Side-chain preferences of a minibinder against the White bream virus cap methyltransferase

The target is the mRNA cap 0 methyltransferase domain of replicase polyprotein 1ab from White bream virus. The site is a largely helical surface, with adjoining loops, where segments from both ends of the domain come together.

Target sequence: THASVLSAYTASYKTTAIKSIADNAVVLDIGYGKGNDGPRYAVRPLTVTGIDTAARMLAIADQNKPENVTLVKQGFFTHITKTSNTYTHVIAFNSLHYPLASSHPDTLVQRLPTCPANILIPCHHLLEGIQTPTYSVVKDEDMWCVKVTKNEFIESSYNYDVFVKALESKYHVTIGSLLDCVEKPSTRSITPTLWTAMRNFVNNDQEMQRILSGYITFNLTPL

The starting binder, an 89-residue helical design: FEEELNDLKRRVREFAGAADDPPAKQARQYNELKDEIEDLMDRIVREVRRLLRGGDDSPGMKRERRRLEDLVYQAMALLDLLEWVYFRQ

All structures and binding outcomes here are computational predictions, not measurements. Initially, binder V48 and V72 rest against target V43, binder Y73 and M76 meet target R40 and nearby residues, and binder L81, W84 and V85 cover the target helix around L194. Each variant is built on the current lead and compared with it.

W84F/Q89S is expected to weaken binding. The smaller ring at binder position 84 keeps target A197 and M198 and adds V5, while position 89 makes no lasting contact as either residue. Binder F87 loses its backbone hydrogen bond to target T1, and target R188 gains a salt bridge with binder E2 but approaches the like-charged binder R67. Neither mutation can be blamed separately.

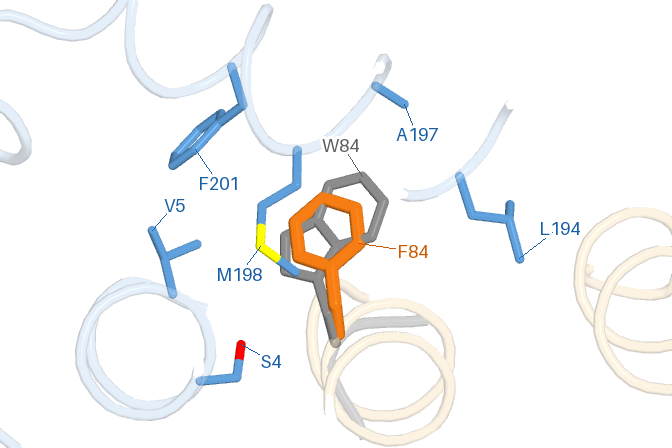
W84F beside target V5, A197 and M198, with the old side chain gray, the new one orange and target residues blue. Only one of the repeated predictions is pictured each time, with dashes for its possible hydrogen bonds; some don't hold up in repeat predictions, and the text doesn't count them.

The binder carrying V72I is predicted to fall far short of the current lead. The original valine sits against target V43, and with isoleucine the binder can no longer be placed reliably. Since only one methylene is added, the likely inference is that this contact has little spare room.

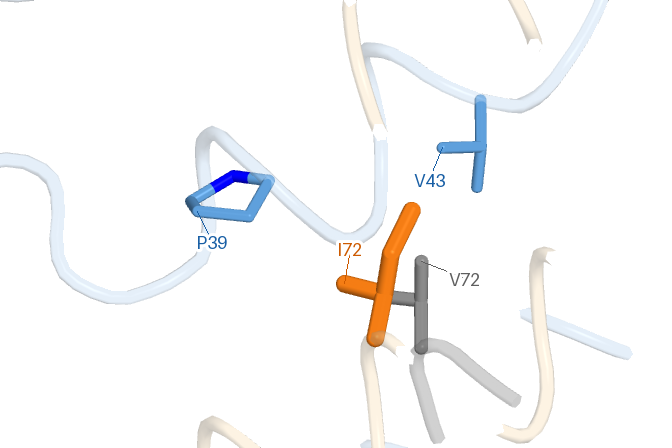
V72I with target P39 and V43.

N31D/Y73D/D80N makes modelled binding much worse. Binder N31 has no stable partner, but Y73 lies against target T15, K19 and R40, and binder D80 against target A8. The variant gives no dependable structure. Losing the tyrosine is a plausible cause, as a short aspartate cannot replace a ring's broad surface, though its effect is not isolated.

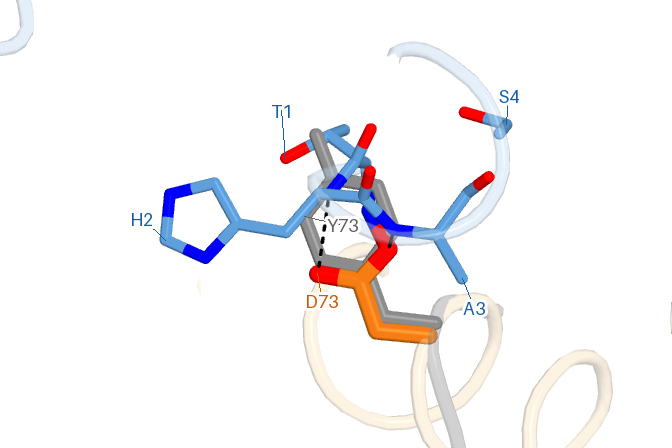
Y73D with target T1, H2, A3 and S4, the old binder overlaid on the new pose.

R13E/D20G/V85I is expected to weaken binding severely. Beforehand, binder R13 grazes target T193 and L194, binder V85 rests on L194, and binder D20 lies in a loop without steady contact. Isoleucine might crowd target L194, or glycine might loosen the loop, but the new arrangement is too uncertain to tell.

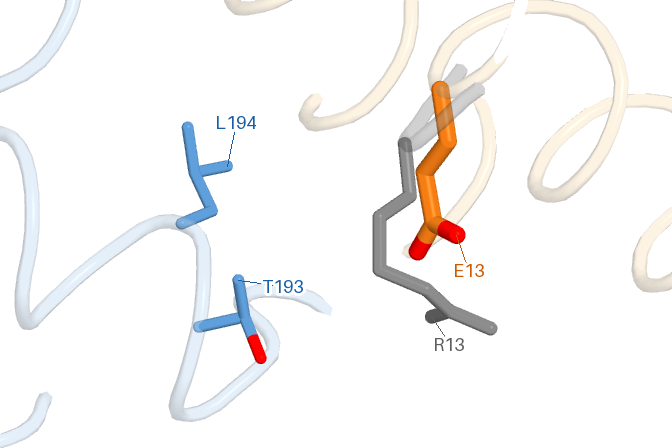
R13E with target T193 and L194.

With V48N/V72Y/L81K, the binder greatly underperforms the current lead in predicted binding. Both original valines contact target V43, and the leucine covers target L194 and W195. No credible complex emerges, presumably because these nonpolar patches poorly accommodate an amide, a bulky ring or a charge.

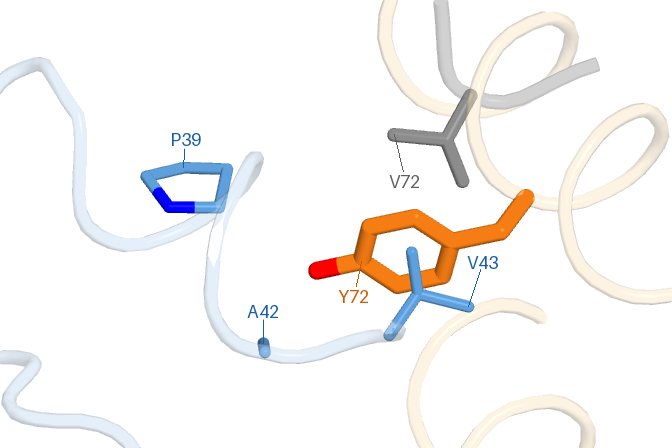
V72Y with target P39, A42 and V43.

F87E improves computed binding. The phenylalanine engages target T1 only through its backbone, whereas glutamate hydrogen-bonds to both the T1 backbone and target S4. Binder W84 also picks up target V5. A hydrogen-bond acceptor appears to suit this polar edge better than an aromatic ring, and the variant replaces the starting design as the current lead.

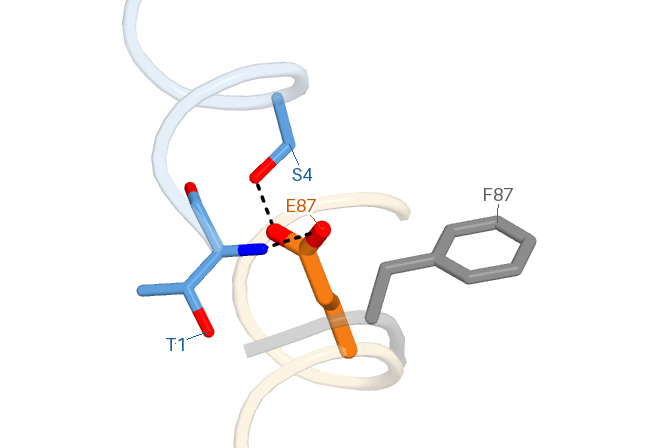
F87E with target T1 and S4.

E87K is expected to weaken binding slightly. Lysine leans on target S4 but makes neither of glutamate's hydrogen bonds, consistent with a preference for an acceptor here. Elsewhere, binder K9 leaves target I190 and binder E2 pairs with target R188. Glutamate is retained.

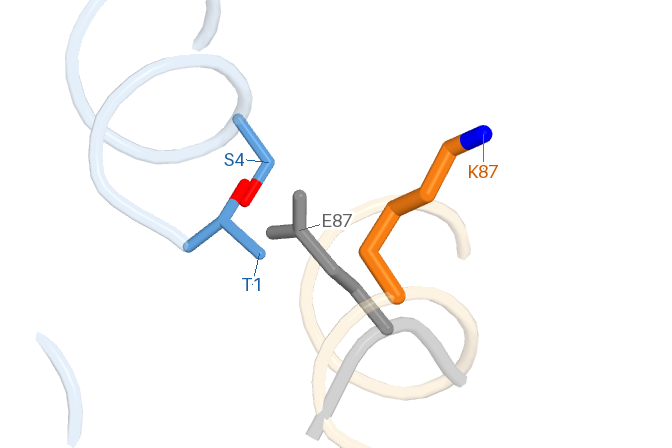
E87K with target T1 and S4.

The V12L/V48R variant ranks far below the current lead in modelled binding. Binder V12 only brushes target L194, while binder V48 sits against target V43. The mutated binder has no trustworthy placement. A long, charged arginine probably fits poorly against V43, although leucine at binder position 12 may contribute.

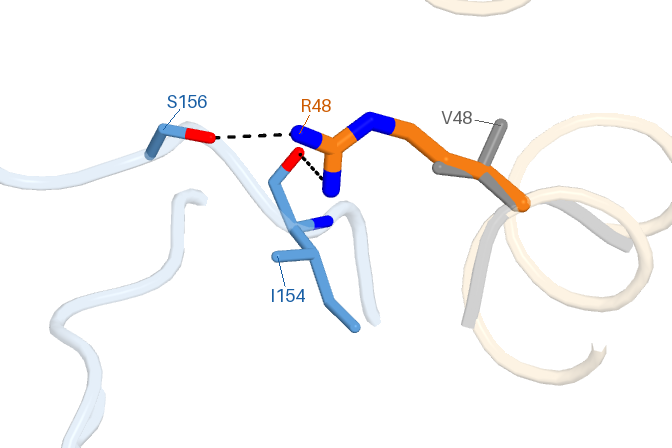
V48R with target I154 and S156, the old binder overlaid on the new pose.

M41I/Q74I/R88V makes predicted binding stronger. Binder position 41 stays on target P39 and position 74 on target I190, while position 88 trades a glancing contact with target F201 for one with T1. Binder V45 now reaches P39 too, and binder D70 forms a salt bridge with target K19. Isoleucine is plausibly a better partner than glutamine for the nonpolar I190, but the gain belongs to the three mutations jointly, and all are carried forward.

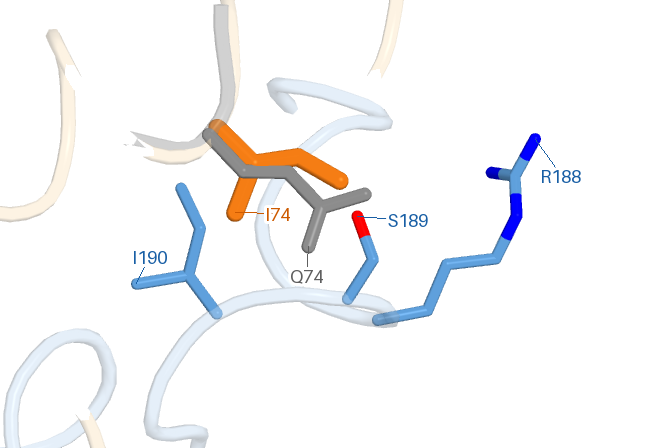
Q74I with target R188, S189 and I190.

R13E/E69A is expected to improve binding slightly. Where binder R13 only skims target L194, glutamate settles against both T191 and L194. Alanine at binder position 69 keeps target V43 but gives up a salt bridge with target R44, and binder Y73 gains a hydrogen bond to the target R40 backbone. A closer fit may offset the lost charge pair. Both mutations join the current lead, suggesting that R13E alone does not explain the earlier result with D20G and V85I.

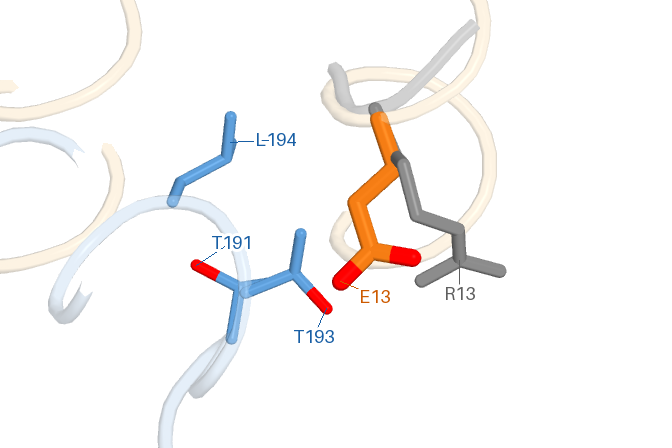
R13E with target T191, T193 and L194.

Carrying L52R/R66E/E87K, the binder is predicted to trail the current lead by a wide margin. In the lead, binder L52 rests on target P45, binder R66 grazes target D23, and binder E87 hydrogen-bonds to target T1 and S4. The variant's contacts cannot be assigned with confidence. Because E87K alone costs little, the other mutations probably matter, perhaps by putting a charge against the proline or an acid near the aspartate.

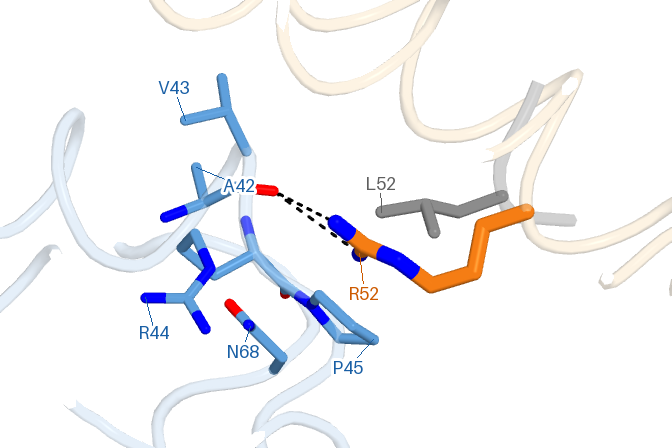
L52R with target V43, R44, P45 and N68.

R66D/I74Q/W84F leaves computed binding about the same. Binder position 66 loses its faint contact with target D23, and position 74 keeps target I190 but not S189. The ring at binder position 84 retains target V5, A197 and M198 while exchanging S4 for T1. Binder K9 and Y73 each lose a hydrogen bond to the target backbone, possibly balanced by new links from binder D70 to target R188 and binder D80 to target S7. The current lead stands.

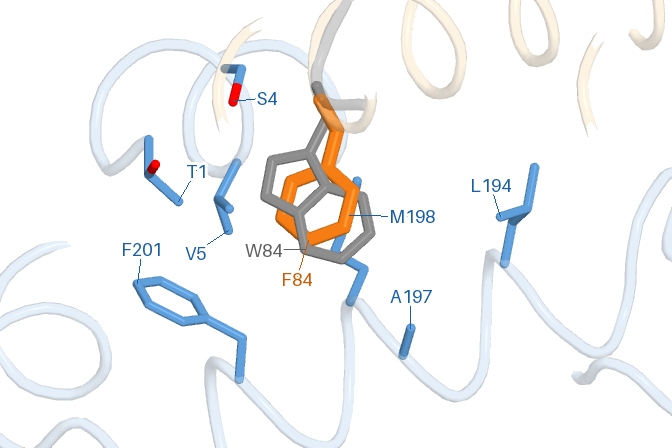
W84F with target T1, S4, V5, A197 and M198.

E13H/W84I is expected to weaken binding sharply. Binder E13 contacts target T191 and L194, and binder W84 spans target S4, V5, A197 and M198, whereas the variant finds no convincing position. Isoleucine may be too short to bridge those two target helices as an aromatic ring does, though histidine could share responsibility.

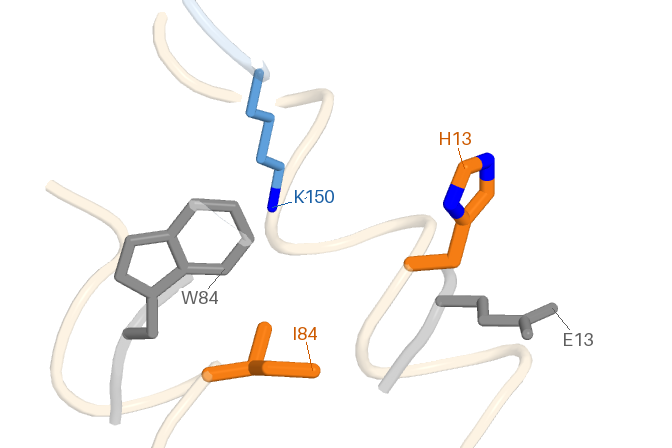
W84I and E13H with target K150, the old binder overlaid on the new pose.

The binder bearing M76Q underperforms the current lead in predicted binding. Methionine touches target P39 and R40, but glutamine keeps only R40, suggesting that the proline ring prefers a nonpolar neighbor. Farther away, binder K9 loses its contacts with target S189, I190 and T191, and new contacts near that loop apparently do not compensate.

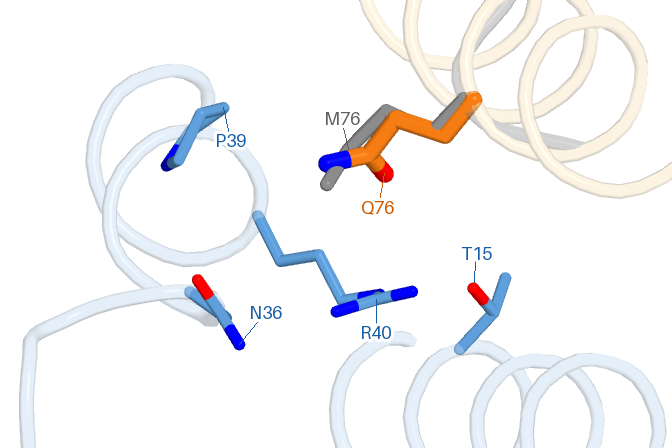
M76Q with target T15, N36, P39 and R40.

The best design overall carries R13E/M41I/E69A/Q74I/F87E/R88V. It is predicted to bind far better than the starting design, through a confidently modelled interface.

Final sequence: FEEELNDLKRRVEEFAGAADDPPAKQARQYNELKDEIEDLIDRIVREVRRLLRGGDDSPGMKRERRRLADLVYIAMALLDLLEWVYEVQ

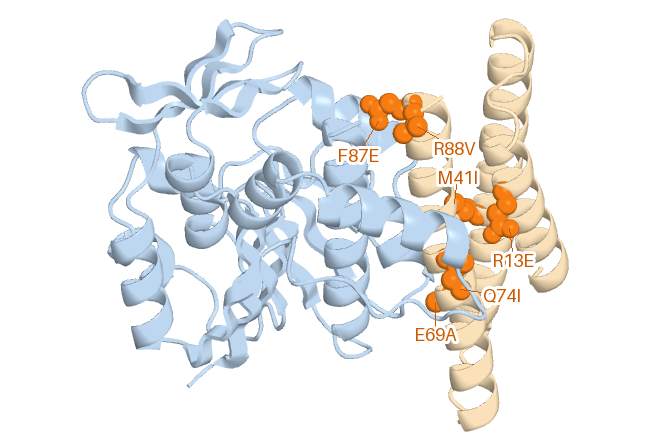
The final complex, with the target pale blue, the binder pale orange and side chains that differ from the start as orange spheres.

The predictions favor a closely fitted nonpolar center: compact valines at binder positions 48 and 72 against target V43, methionine at 76 against target P39, and leucine at 52 against target P45. Combined mutations, which are weaker evidence for any one position, support tyrosine at binder position 73, an aromatic ring at 84, and aliphatic residues at 81 and 85 over target L194. Isoleucine is compatible with binder positions 41 and 74.

At the edge, the clearest preference is for glutamate at binder position 87, hydrogen-bonding to target T1 and S4. Binder R49 and R53 form salt bridges with target E67 but are untested, while the bridge from binder position 69 appears dispensable. The predictions argue against extra bulk at binder position 72, removal of the rings at 73 and 84, and polar or charged replacements within the nonpolar center.